# Designing a minibinder for a Spirosoma response regulator

The target is a response regulator receiver protein from Spirosoma.

Target sequence: MSKATTRQKRKSNRLPILVIEDNADQWLIIRAVLNQCFPEVEPTWLNHTMQVRSYVDAQMRDNAKLPLLILMDLYLPTRSEGLDLLEFIKTHPTYRKMPVVVLSSSAAHEDMELAYGFSIASYIIKPGSFHDWLNCFYTFRRYWWDTVSLPLRYEA

Starting binder sequence: MTRKEIIELLAKYLKAKGVPVSAEKIDKYLNDNGISEKGVAILQYIAKPFVDSLDDDDIEELINN

The structures and binding effects described here may be plausible, but all are computed rather than measured.

## The binder's loop, helix 3 and their surroundings

Suppose the binder's Ser36, a loop residue that hydrogen-bonds to the target's Asp25, is mutated to Asn. Does the design become a poorer binder?

Yes, a far poorer one is predicted, with no reliable placement on the target. The longer amide probably cannot reproduce the close hydrogen bonding of serine. The starting design remains the baseline, the best design so far, on which each variant is built until one surpasses it.

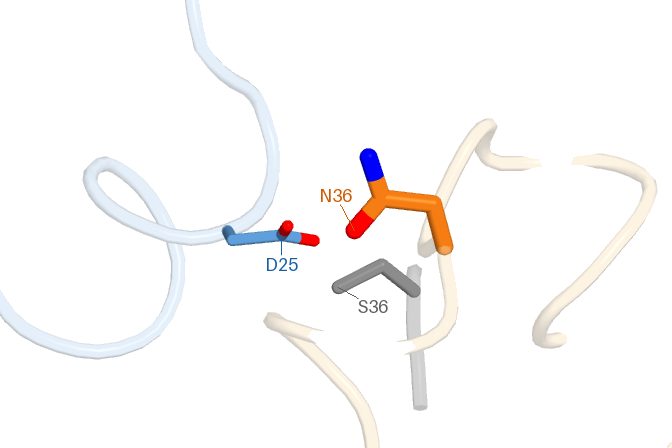
Ser36 to Asn beside the target's Asp25, with the old side chain in gray, the new one in orange and the target in blue. Each close-up shows one of several predicted models, with close polar atoms joined by dashes; some don't hold up in repeat predictions, and the text doesn't count them.

In the binder's helix 3, Leu43 rests on the target's Leu28, and Asp52 grazes the target's Asn35. Would a variant with Leu43 to Tyr and Asp52 to Asn bind more weakly than the baseline, or more strongly?

Much more weakly, the prediction says, and how the proteins meet becomes uncertain. Tyrosine may be too bulky for the leucine's place, or the lost charge may matter, but this variant cannot separate the two.

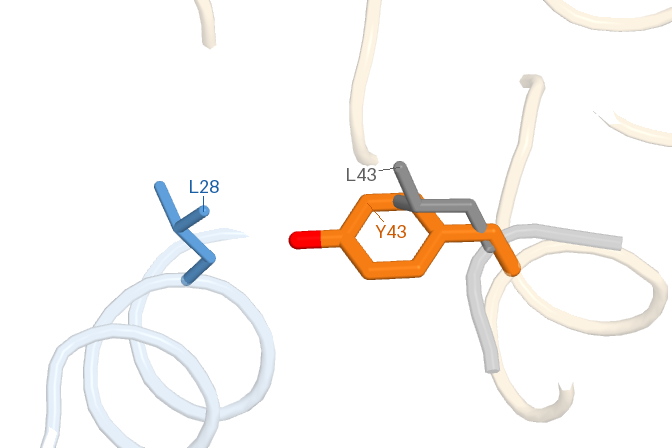
Leu43 to Tyr, with the target's Leu28.

The binder's Ser53, also in helix 3, hydrogen-bonds to the target's Arg31 and lies against both that residue and the target's Asn35. Which direction does binding move with Ser53 to Arg?

Predicted binding moves sharply downward, and no dependable complex emerges. A likely reason is that a small hydrogen-bonding group gives way to a long, positive side chain right beside the target's own arginine.

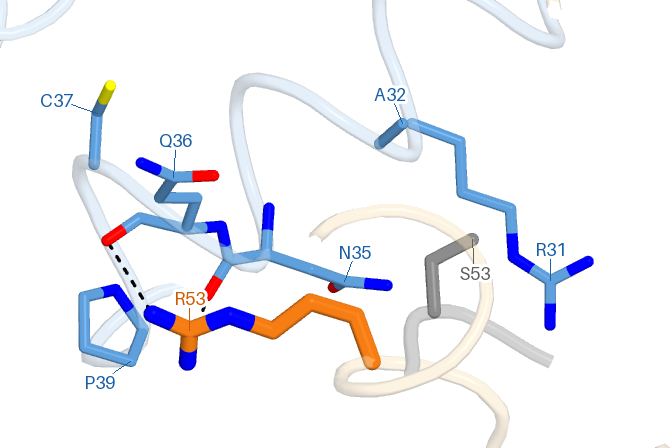
Ser53 to Arg among target residues including Arg31, Ala32, Asn35 and Gln36.

Imagine a binder that differs from the baseline only by Phe50 to Leu, where a helix 3 ring lies against the target's Leu28 and Arg31. How would its affinity compare?

Its computed affinity is much lower. Leu50 reaches the same partners, but the binder's Leu43 loses contact with the target's Leu28. The broad, flat ring may support the surrounding packing in a way that a smaller, branched side chain cannot.

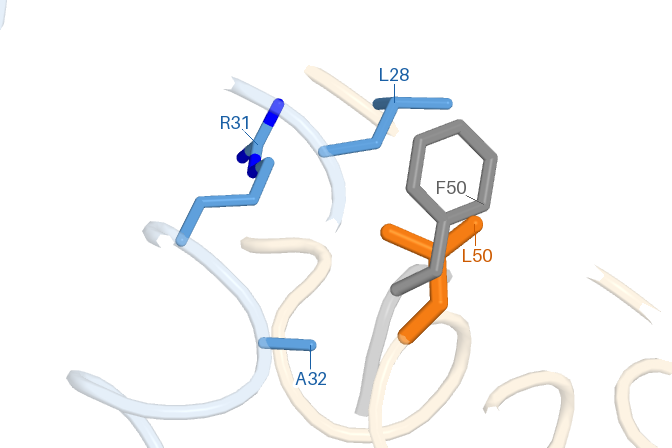
Phe50 to Leu, with the target's Leu28, Arg31 and Ala32.

The binder's Asp52 has only a glancing contact with the target's Asn35. Is binding enhanced by Asp52 to His?

No, it is predicted to be greatly diminished, and the binder's position is left in doubt. So slight a contact does not explain the loss. Both variants that replace Asp52 fare badly, which hints that its negative charge is useful.

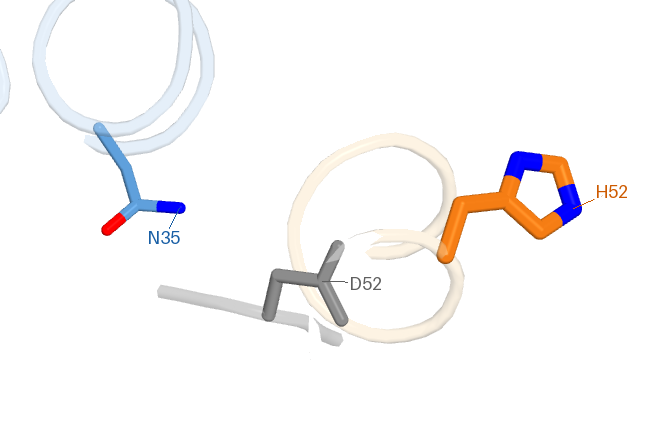
Asp52 to His, overlaid on the baseline's pose, with the target's Asn35.

Suppose Asn33, which sits in the binder's helix 2 and just brushes the target's Ala24, is mutated to Gly. Is the result a poorer binder?

Yes, a much poorer one in the model, without a trustworthy bound arrangement. Little direct contact is at stake, so the cause may lie within the binder: flexible glycine could loosen the helix leading into the binding loop.

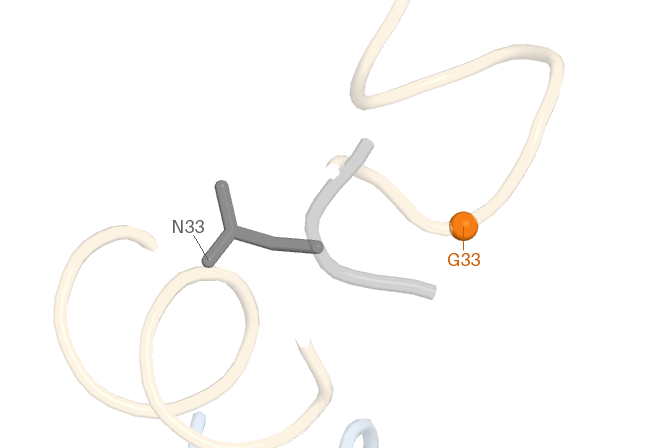
Asn33 to Gly, overlaid on the baseline's pose, with no target residue near enough to draw.

Back in the binder's loop, would Ser36 to Tyr, replacing the hydrogen-bonding partner of the target's Asp25, make binding weaker or stronger?

Far weaker, by prediction, and the variant finds no convincing seat on the target. Tyrosine keeps a hydroxyl but holds it much farther from the backbone. Together with the asparagine result, this suggests that the site needs serine's small size as well as its polarity.

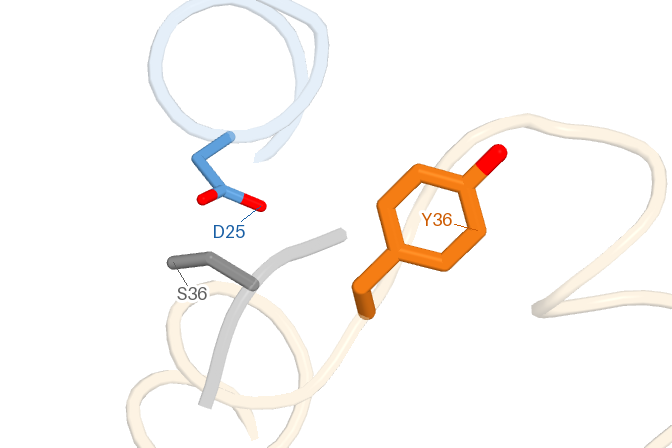
Ser36 to Tyr, with the target's Asp25.

## The target's hydrophobic patch

Ile46, in the binder's helix 3, nestles against the target's Leu28, Ile29 and Phe130. Which way does binding move with Ile46 to Phe?

Upward, according to the prediction, and this variant becomes the baseline. Phe46 gives up the target's Leu28, keeps Ile29 and Phe130, and adds Ala32 and Val33. The binder's Tyr45 also comes to rest on the target's Phe130. The larger ring probably covers this nonpolar surface more fully, shielding more of it from water.

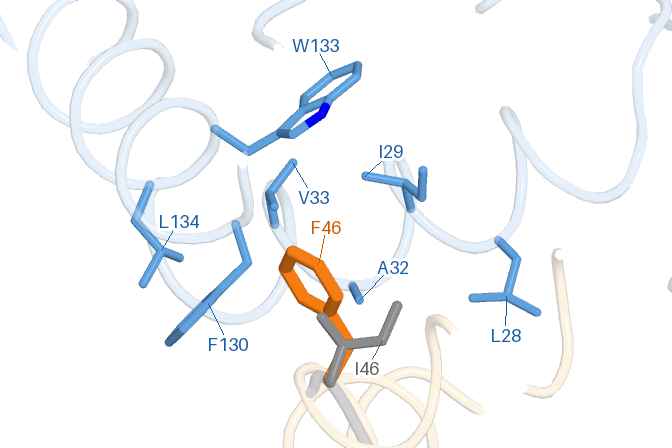
Ile46 to Phe among the target's Leu28, Ile29, Ala32, Val33, Phe130, Trp133 and Leu134.

## Around the target's Arg31 and Leu28

Asp58, in the binder's helix 4, forms a salt bridge with the target's Arg31. If a variant differs from the baseline only by Asp58 to Glu, how does its affinity compare?

The modelled affinity is far lower, although Glu58 still makes the salt bridge. The contacts do not account for this. Perhaps the longer, more flexible side chain pays a higher price to hold the same partner.

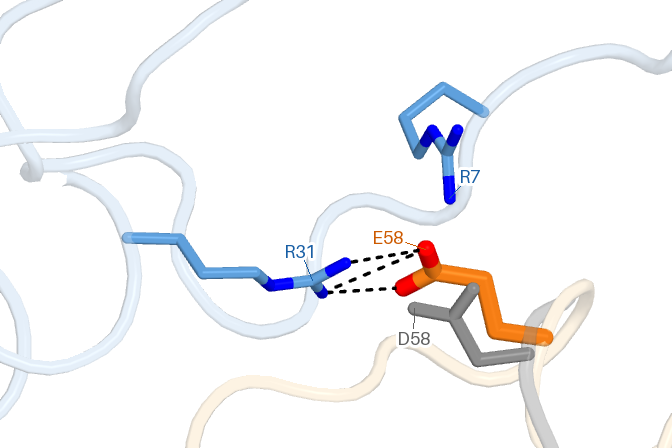
Asp58 to Glu, with the target's Arg7 and Arg31.

Farther along helix 4, the binder's Glu61 has no lasting contact with the target. Does Glu61 to Met enhance binding?

No, predicted binding is diminished. Met61 makes no consistent contact either, so there is no direct explanation. Removing a negative charge might weaken a longer-range attraction to the target's arginines.

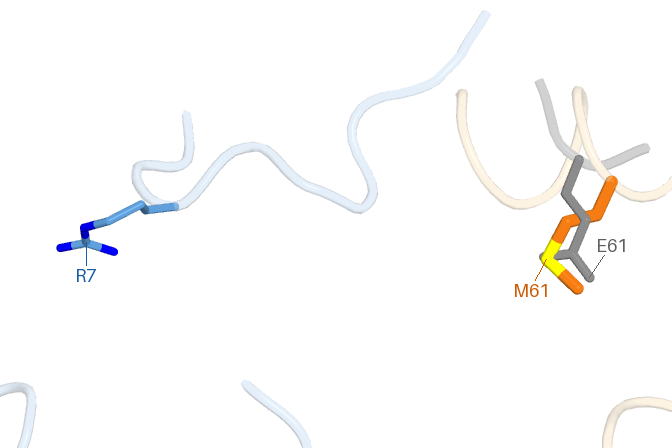
Glu61 to Met, with the target's Arg7.

Suppose the binder carries Tyr29 to Arg, at a helix 2 position that only skims the target's Arg31. Does it become a poorer binder?

Yes, it is expected to be far poorer, and its contacts can no longer be assigned with confidence. The new positive charge may repel that arginine, or the tyrosine ring may be needed to hold the binder's helices together.

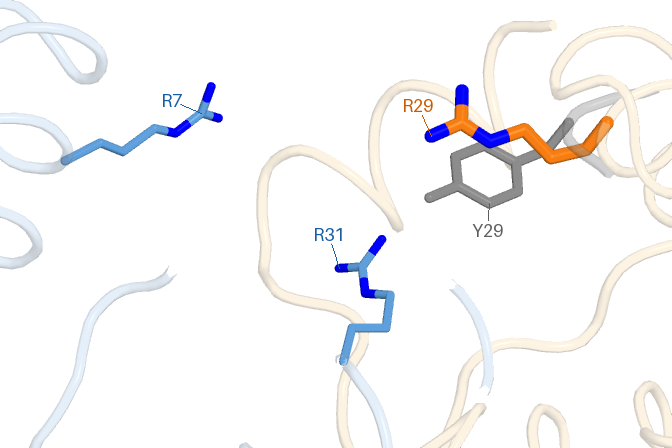
Tyr29 to Arg, with the target's Arg7 and Arg31.

The binder's loop residue Ile35 sits against the target's Ala24 and Leu28. Would the Ile35 to Phe variant bind more weakly than the baseline, or more strongly?

Much more weakly in the calculation, which settles on no clear binding mode. The ring may be too large here and could displace the binder's neighboring Ser36. A substitution that suits one hydrophobic site need not suit another.

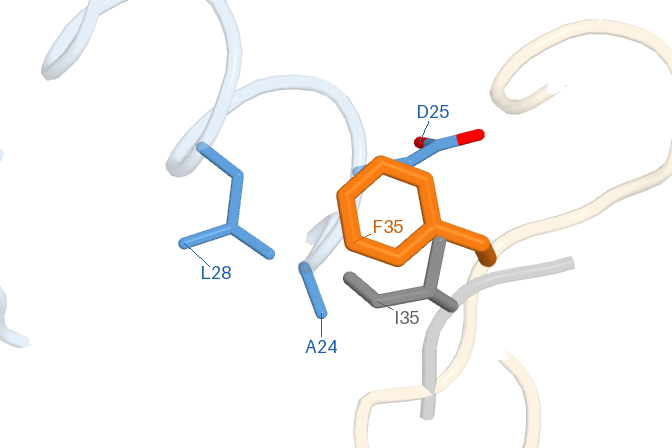
Ile35 to Phe, with the target's Ala24, Asp25 and Leu28.

Which direction does binding move with Asp58 to Gln, at the binder's salt bridge to the target's Arg31?

Steeply downward, as modelled, with no well-defined complex. A neutral amide cannot form a salt bridge. Since glutamate also fares badly, the position seems to need both the charge and the short reach of aspartate.

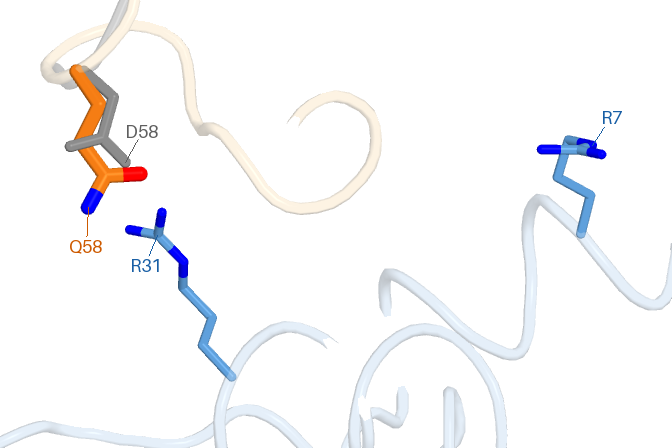
Asp58 to Gln, with the target's Arg7 and Arg31.

Imagine Phe50 to Leu again, now as the only change to the baseline carrying Phe46. With the binder's ring against the target's Leu28 and Arg31 replaced, how would affinity compare?

Predicted affinity is again much lower. Leu50 keeps both partners, and the binder's Ile35 gains a contact with the target's Asp25. The repeated loss suggests that the ring's shape matters more than simply reaching the same residues.

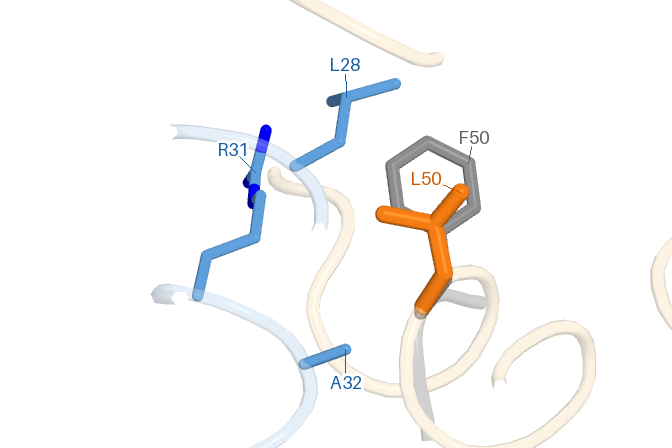
Phe50 to Leu beside the target's Leu28, Arg31 and Ala32.

## Along the binding face of helix 3

The binder's Ile42 leans on the target's Ile29. Is binding enhanced by Ile42 to Gln?

Yes, it is predicted to be enhanced, and Gln42 joins Phe46 in the baseline. The glutamine touches the same target residue, so the contacts leave the gain unexplained. Its methylene groups may preserve the packing while its amide faces water.

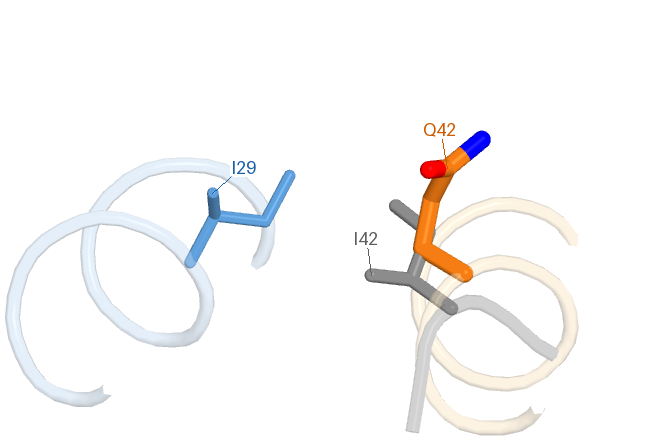
Ile42 to Gln, with the target's Ile29.

Suppose the binder takes both Pro20 to Asn and Phe50 to Tyr. Pro20 lies in a loop with no regular target contact, while Phe50 covers the target's Leu28 and Arg31. Is this a poorer binder?

No, a better one is predicted, and both mutations enter the baseline. Asn20 makes no persistent contact, and Tyr50 keeps phenylalanine's partners. Tyrosine preserves the ring and adds a hydroxyl that may suit the polar surroundings of the arginine. The loop change could also help the binder's fold, so neither mutation can be credited alone.

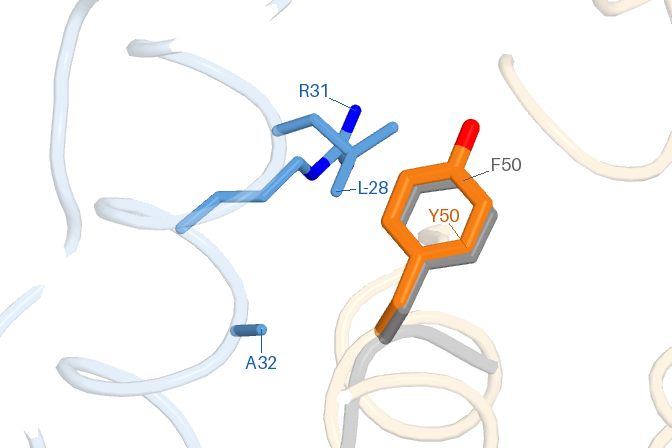
Phe50 to Tyr, with the target's Leu28, Arg31 and Ala32.

The binder's Tyr50 now lies on the target's Leu28 and Arg31, while Asp56 in the binder's helix 4 has no stable target partner. Would Tyr50 to Met with Asp56 to Leu bind more weakly or more strongly?

Far more weakly, the model indicates, so neither mutation is kept. Met50 only brushes the target's Ala32, and Leu56 finds no lasting partner. Losing the ring is a plausible cause that fits the Leu50 variants, though removing the charge at position 56 may contribute.

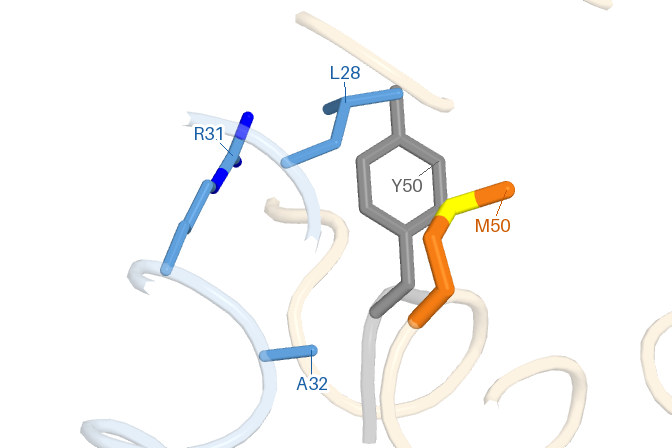
Tyr50 to Met, with the target's Leu28, Arg31 and Ala32.

## The whole interface

The best design carries Pro20 to Asn, Ile42 to Gln, Ile46 to Phe and Phe50 to Tyr. It is predicted to bind far better than the starting design, and its interface is modelled with confidence.

Final binder sequence: MTRKEIIELLAKYLKAKGVNVSAEKIDKYLNDNGISEKGVAQLQYFAKPYVDSLDDDDIEELINN

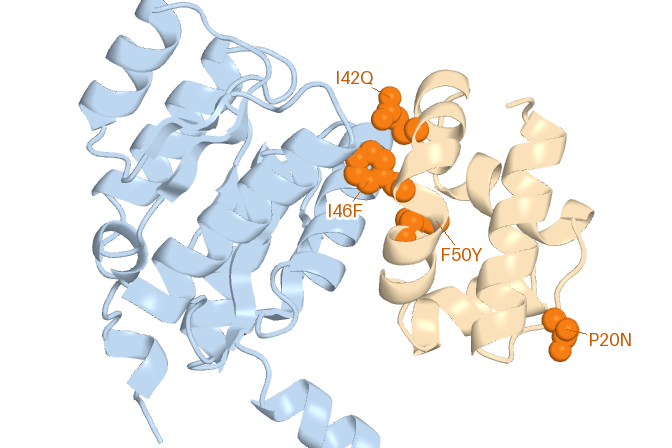
The final complex, with the target in pale blue, the binder in pale orange and the side chains that differ from the start as orange spheres.

What does this target want from a binder?

The predictions favor a hydrophobic center with aromatic rings at binder positions 46 and 50. Phe46 spans the target's Ile29, Ala32, Val33, Phe130 and Trp133, while Tyr50 covers the target's Leu28 and Arg31. Around them, the binder's Gln42, Leu43, Tyr45 and Pro49 meet the target's Ile29, Leu28, Phe130 and Ala32, respectively, so position 42 can be polar and still pack.

On either side, they favor short polar side chains. The target's Asp25 takes hydrogen bonds from the binder's Ser36 and Gly39 backbone, with the binder's Ile35 alongside on the target's Ala24 and Leu28. The target's Arg31 is held by hydrogen bonds from the binder's Ser53 and a salt bridge from its Asp58.

The predictions argue against larger side chains at binder positions 35, 36, 53 and 58, a nonaromatic residue at 50, glycine at 33, and new positive charge near the target's Arg31. They also favor keeping the binder's acidic Asp52 and Glu61, even though these make little or no direct contact.